# Reading a nanobody interface with a Streptomyces plasmid stabilization protein

Our target is a plasmid stabilization protein from Streptomyces, or possibly one domain of it.

Target sequence: MTWQVVWEPAALNAAVGHLKGDPHSVDALLRAADQLAENERPEGSRAWGAEHRRLHHGPWRILYRVDPDTRTVHIEHVGRTGA

Starting nanobody: EVQLLESGGGEVQPGGSLRLSCAASGFTGISLFNHWYRQAPGKQREWVSTIAFLGSTAYASSVKGRFTISRDNAKNTLYLQMSSLRAEDTAVYYCAKVTYDPDTLTLRRYWGQGTLVTVKP

The two are predicted to dock like this:
Amino acid sequence: MTWQVVWEPAALNAAVGHLKGDPHSVDALLRAADQLAENERPEGSRAWGAEHRRLHHGPWRILYRVDPDTRTVHIEHVGRTGA
Amino acid sequence: EVQLLESGGGEVQPGGSLRLSCAASGFTGISLFNHWYRQAPGKQREWVSTIAFLGSTAYASSVKGRFTISRDNAKNTLYLQMSSLRAEDTAVYYCAKVTYDPDTLTLRRYWGQGTLVTVKP
């Protein structure tokens, strides 16, 4: 059971901006996105309103929207909890 | 067909230098990150260096000051200049590329096949 994972430009820009402070930031976020592709409700995630969920992955918070009609997860925001 | 092809590996004495190349072909979209990783026998693959879309770079602490990542966008080629090589730098070196397709809003990660670097005692 596989979901398409797409990145909104704002979330992408945030991920790129963390490179110097976290040289593995893109790799860690890509592993988190791979997890969402296999399970839109992985361990460490919680509901955030009707269509959204928040995933905690290490020091990262990922806000995403689940669209069952297109079987797509939209990553809308990425941030750090301890930054 | 998308392809990443590493070259430039070989045998070198301690303290020596090598330049690795990674030629990219068949890619569409925006190249956001280009990375070097390495894997020594019996060990997990480890991150070595990254160059991002706008040119910023980062290095693992074990190689900082000795290795330099660079790119030639006209040739679609990523480089790793390695100097002051040590026995612990012996590994298969892999390039990786992360692309973004703005039409589909997807990120894709691609790996090369690797090139062997051996630092002889």

The site combines a target strand, Q4 to W7, with a helical surface between P9 and R31, where hydrophobic and charged side chains mix. Numbering runs sequentially along each chain rather than by an antibody scheme. Every structure and binding outcome here comes from computer prediction, and none is measured. Each mutant is made from and compared with the template, our best design so far.

## 1. F33L

Does F33L, in CDR1, improve, impair or maintain binding?

Prediction: It likely improves binding greatly.

F33 rests against target V16 and V26, whereas leucine meets L19 and D27. Binder H35 gains a hydrogen bond to target D27, and binder S56 to the target's L19 backbone. Some CDR3 contacts disappear, including R109's salt bridge to target D34. The smaller side chain may let the nanobody settle differently. F33L enters the template.

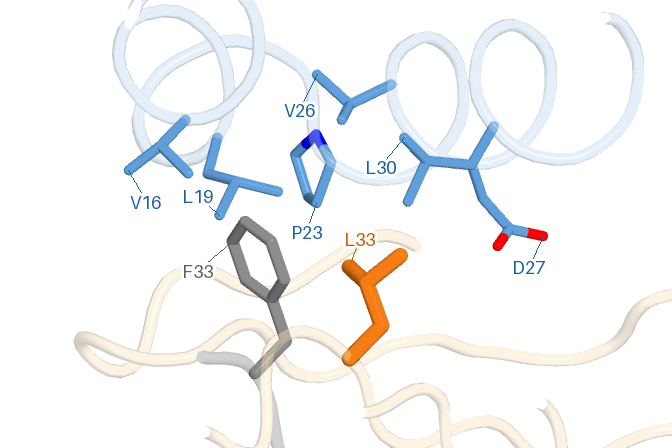
F33L, with the old side chain gray, the new one orange, and target residues including V16, L19, V26 and D27 blue. Here and below, any dashes link polar atoms that lie close in one sampled model; the text goes by what most predictions agree on, which may be fewer bonds.

## 2. L107Y

True or false: would L107Y, in CDR3, impair recognition?

Prediction: True, recognition would be severely impaired.

L107 lies against target W7 and L30, while the mutant has no reliable bound arrangement. Perhaps this hydrophobic patch accommodates tyrosine's hydroxyl poorly.

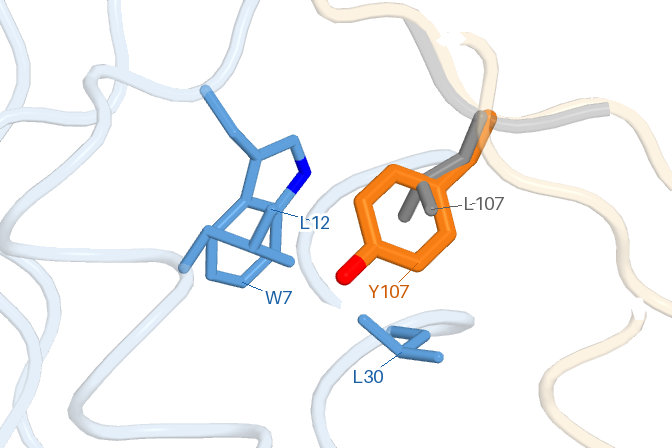
L107Y with target W7, L12 and L30.

## 3. A52Y

Can you tell whether A52Y, in CDR2, damages the interface?

Prediction: Yes, binding likely suffers badly.

Alanine's methyl group touches target L19. With tyrosine, the nanobody cannot be placed with confidence, suggesting too little room for a ring.

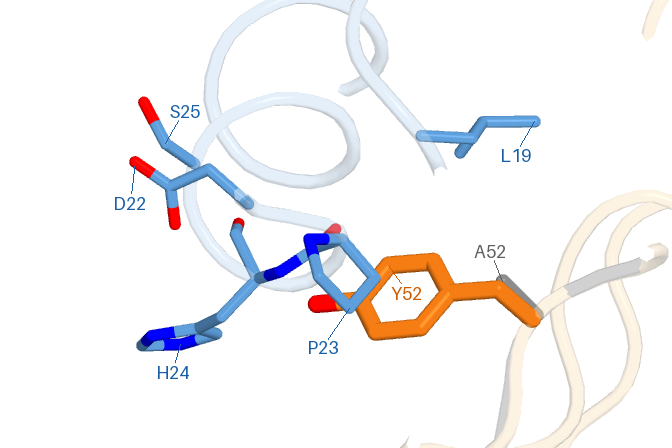
A52Y laid onto the template's pose, with target L19, P23 and H24.

## 4. L33Q and Y100R

Does the mutant with L33Q in CDR1 and Y100R in CDR3 outperform the template?

Prediction: No, it likely falls far short.

L33 contacts target L19 and D27, while Y100 meets target L12 and hydrogen-bonds to the W7 backbone. The mutant yields no dependable complex. Both replacements are more polar, and either could be responsible.

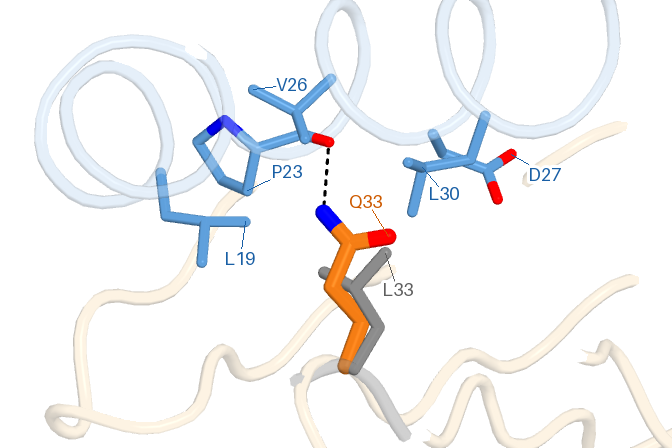
L33Q with target L19, V26 and D27.

## 5. A58H

What is your estimate for A58H in CDR2: better, worse or unchanged binding?

Prediction: Likely much worse.

Both side chains touch target P23, but binder Y100 loses its hydrogen bond to target W7. The larger histidine may shift the whole nanobody, though the local contacts do not explain the drop.

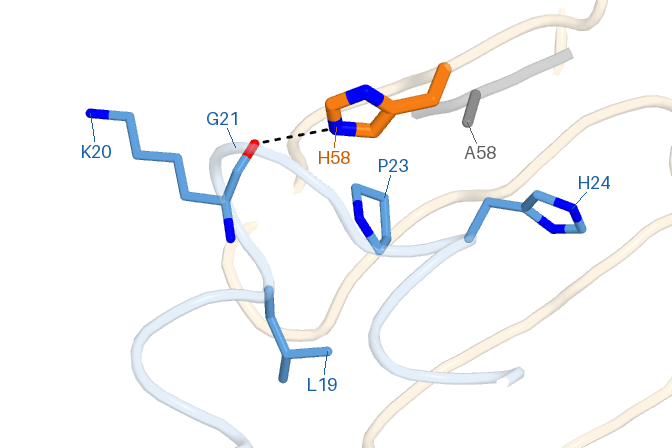
A58H with target L19, P23 and H24.

## 6. H35N

Suppose I say that H35N, in CDR1, would impair recognition. True?

Prediction: True, recognition would be impaired.

H35 presses against target D27 and hydrogen-bonds to it, whereas asparagine only grazes it. Asparagine can donate hydrogen bonds too, but probably lacks the reach here.

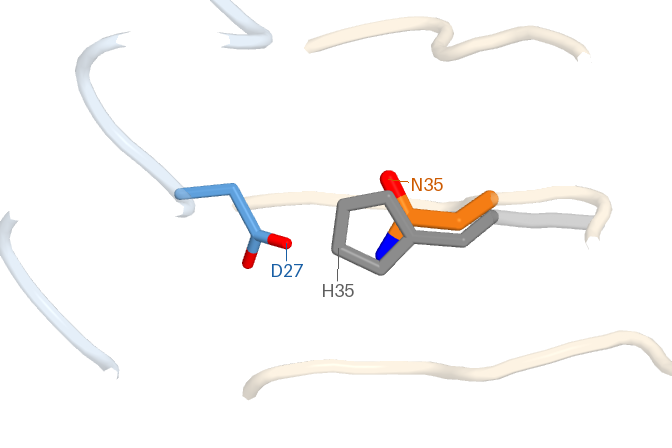
H35N with target D27.

## 7. R109N

Would you say that R109N, in CDR3, damages the interface?

Prediction: Yes, binding likely suffers greatly.

R109 forms a salt bridge with target D27 and lies along target R31, despite their like charges. Short, neutral asparagine only brushes target R31 and D34. The bridge apparently outweighs the repulsion.

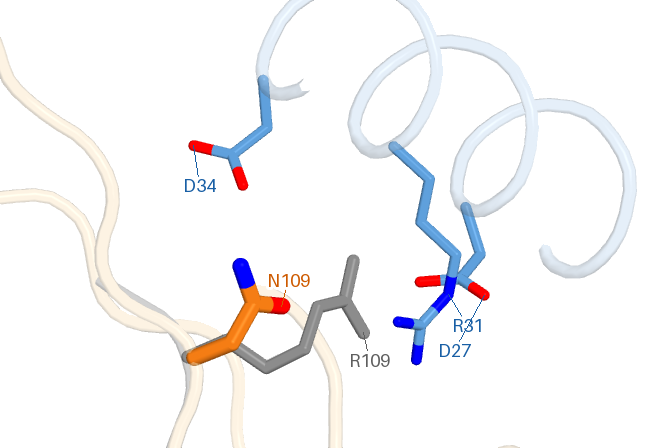
R109N with target D27, R31 and D34.

## 8. Y100W and L107F

Does pairing Y100W with L107F in CDR3 beat the template?

Prediction: No, they likely perform alike.

Tryptophan keeps Y100's contact with target L12 and trades the hydrogen bond to W7 for packing against it. Phenylalanine keeps L107's contacts with target W7 and L30 and adds L12. Extra packing may offset the lost bond. We keep the template.

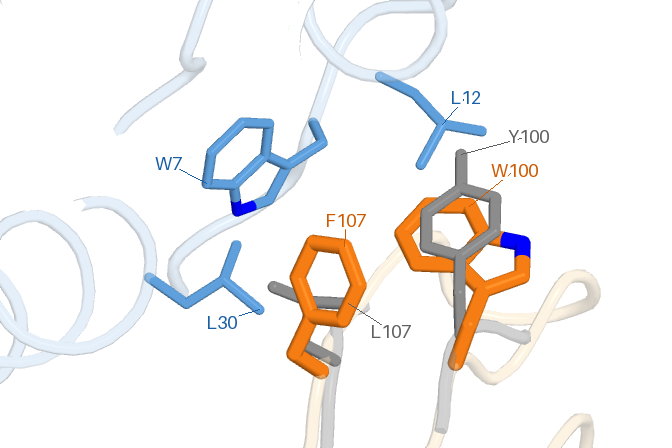
Y100W and L107F with target W7, L12 and L30.

## 9. L105N

Will L105N, in CDR3, improve, impair or maintain binding?

Prediction: It likely impairs binding.

The backbone-to-backbone hydrogen bond with target W7 survives, but leucine's packing against V6 and P9 goes, as does binder Y100's hydrogen bond. A polar amide seems a poor cover for this nonpolar surface.

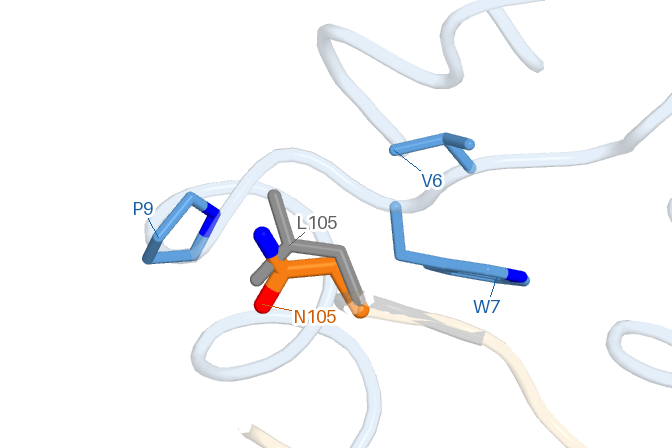
L105N with target V6, W7 and P9.

## 10. R109W

R109W would impair recognition: true or false?

Prediction: True, and by a wide margin.

Tryptophan lies against target L30 and R31 but cannot form the salt bridge to D27, and binder Y100 loses its hydrogen bond. Bulk appears to be no substitute for charge.

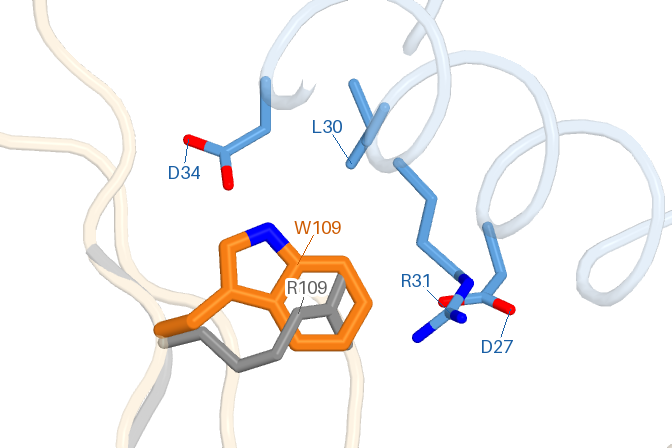
R109W with target D27, L30 and R31.

## 11. R109G

Can you tell whether R109G harms the interface?

Prediction: Yes, binding likely suffers severely.

Glycine removes the side chain that reaches target D27 and R31, and no convincing complex emerges. Added backbone flexibility may compound the loss of charge.

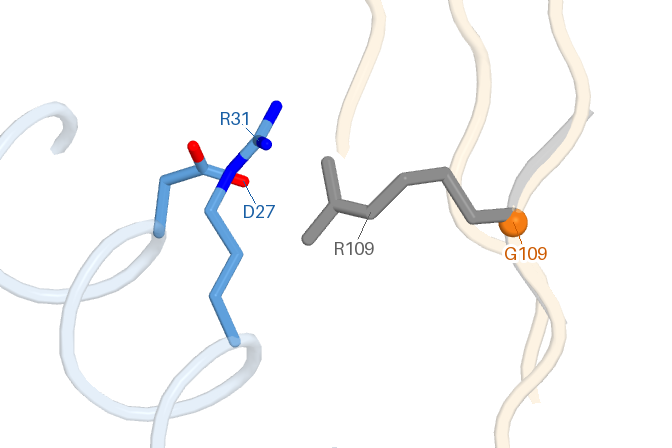
R109G with target D27 and R31.

## 12. R109Q

Does R109Q outperform the template?

Prediction: No, it likely underperforms badly.

Glutamine is fairly long and polar, yet it keeps neither arginine's contacts nor any other lasting hold on the target. All four replacements lack the positive charge, which points to the salt bridge with target D27.

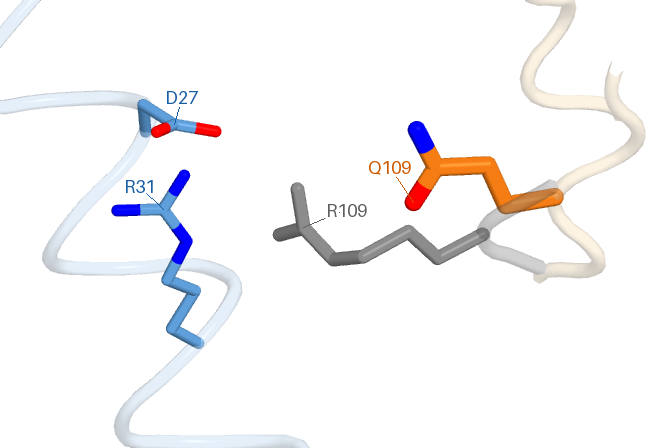
R109Q with target D27 and R31.

## 13. T106I

What do you expect from T106I in CDR3: better, worse or unchanged binding?

Prediction: Likely better.

Threonine skims target Q4, V5 and V6, while isoleucine settles against Q4. Both are beta-branched, which suits an extended backbone, but isoleucine's larger nonpolar surface probably fits more closely. T106I joins the template.

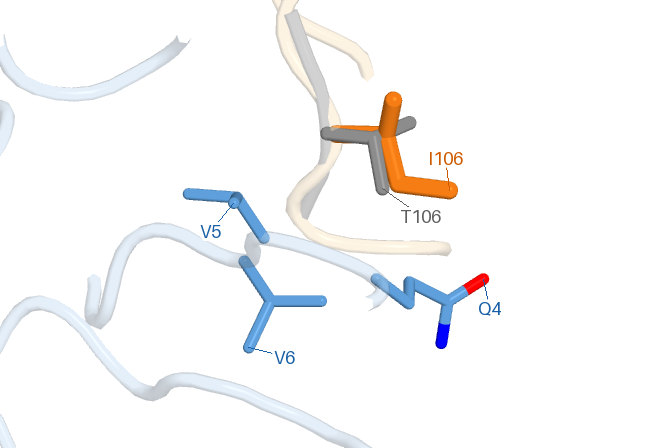
T106I with target Q4, V5 and V6.

## 14. Y100W and L107A

Suppose I say that Y100W with L107A would impair recognition. True?

Prediction: True, it would be sharply impaired.

W100 keeps the hydrogen bond to target W7 and packs against W7, P9 and L12, and binder Y37 gains a bond to target D27. Alanine, however, loses target L30 and scarcely reaches W7. Since Y100W is tolerated alongside L107F, the lost packing at 107 is the likelier cause.

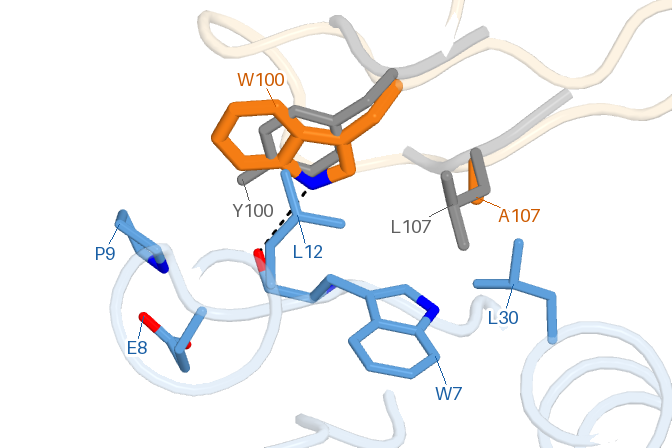
Y100W and L107A with target W7, P9, L12 and L30.

## 15. T57L and Y100V

Would you say that T57L in CDR2, together with Y100V, damages the interface?

Prediction: Yes, binding likely suffers heavily.

Position 57 hardly meets target P23 either way. Valine loses Y100's hydrogen bond and most of its contact with target L12, and binder L105 slips off target V6. Y100V is the stronger suspect, though it is not tested alone.

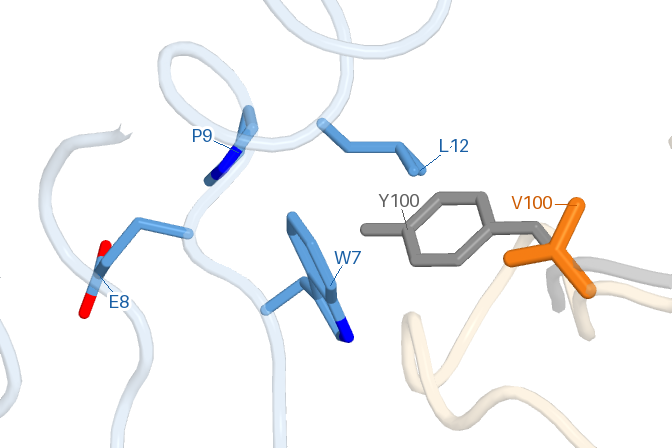
Y100V with target W7, P9 and L12.

## 16. L54D and L107I

Does L54D in CDR2, combined with L107I, outperform the template?

Prediction: Yes, it likely does.

L54 has no lasting target contact, whereas aspartate hydrogen-bonds to the backbone of target K20. Isoleucine preserves the packing against target W7 and L30, while binder L33 loses target L19. The new bond may explain the gain, but we cannot separate the substitutions. Both enter the template.

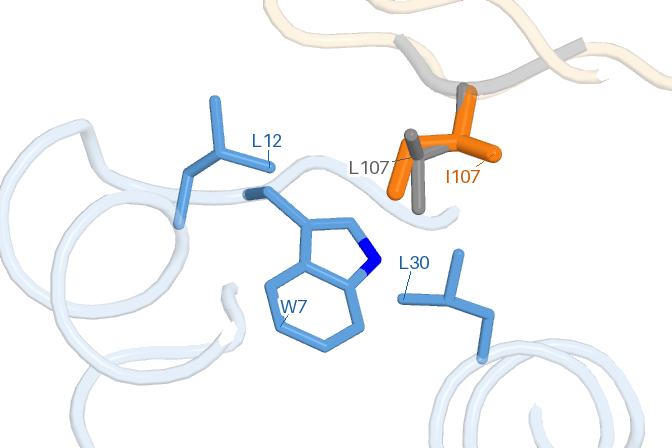
L107I with target W7, L12 and L30.

## 17. D54Y and I107F

Do D54Y and I107F together improve, impair or maintain binding?

Prediction: They likely impair it.

Tyrosine exchanges the backbone hydrogen bond for packing against target V16 and K20, and phenylalanine adds target L12. Binder L33 regains target L19, while binder L105 loses target P9. The lost bond may matter more than the added packing, though either substitution could contribute. The template stays.

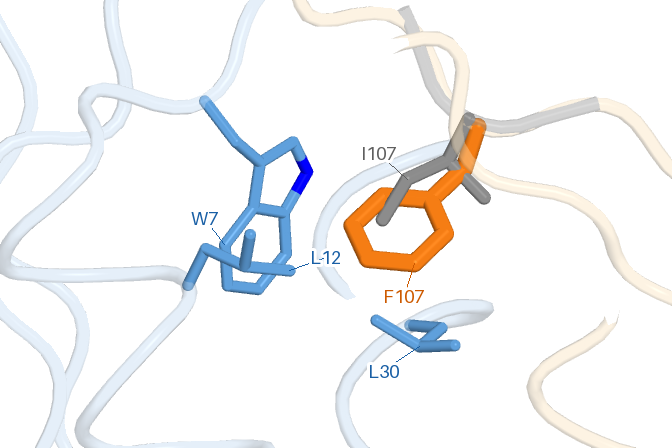
I107F with target W7, L12 and L30.

## What does this target want?

The best design overall is mutant 16, carrying F33L, L54D, T106I and L107I. It is predicted to bind far better than the starting nanobody, with a confidently modelled interface.

Final sequence: EVQLLESGGGEVQPGGSLRLSCAASGFTGISLLNHWYRQAPGKQREWVSTIAFDGSTAYASSVKGRFTISRDNAKNTLYLQMSSLRAEDTAVYYCAKVTYDPDTLIIRRYWGQGTLVTVKP

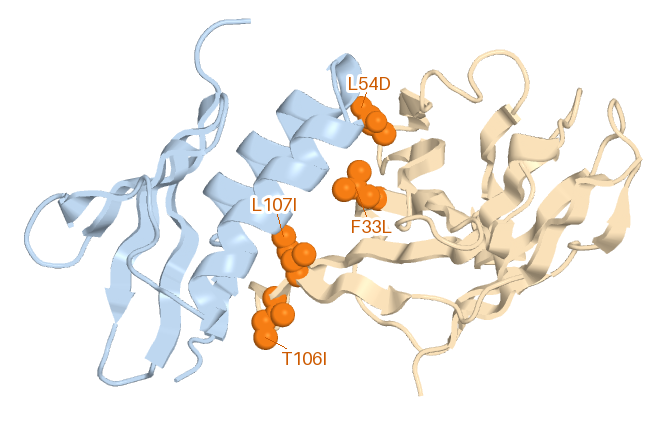
The final complex, with the target pale blue, the binder pale orange and side chains that differ from the start as orange spheres.

Around target D27, the predictions favor a binder with arginine at 109 for the salt bridge, histidine at 35 for a hydrogen bond, and leucine rather than phenylalanine at 33.

Along the target's strand and the neighboring L12 and L30, they favor a hydrophobic CDR3: an aromatic residue at 100, leucine at 105, isoleucine at 106, and leucine or isoleucine at 107. Phenylalanine at 107 is tolerated in one pairing.

Near target L19 to P23, they favor small alanines at binder positions 52 and 58. Aspartate at 54 also looks suitable, although its gain comes together with L107I.

The predictions argue against removing the charge at 109, putting rings at 52 or 58, using asparagine at 35 or 105, and placing tyrosine at 107. Small side chains at 100 or 107 are probably best avoided too.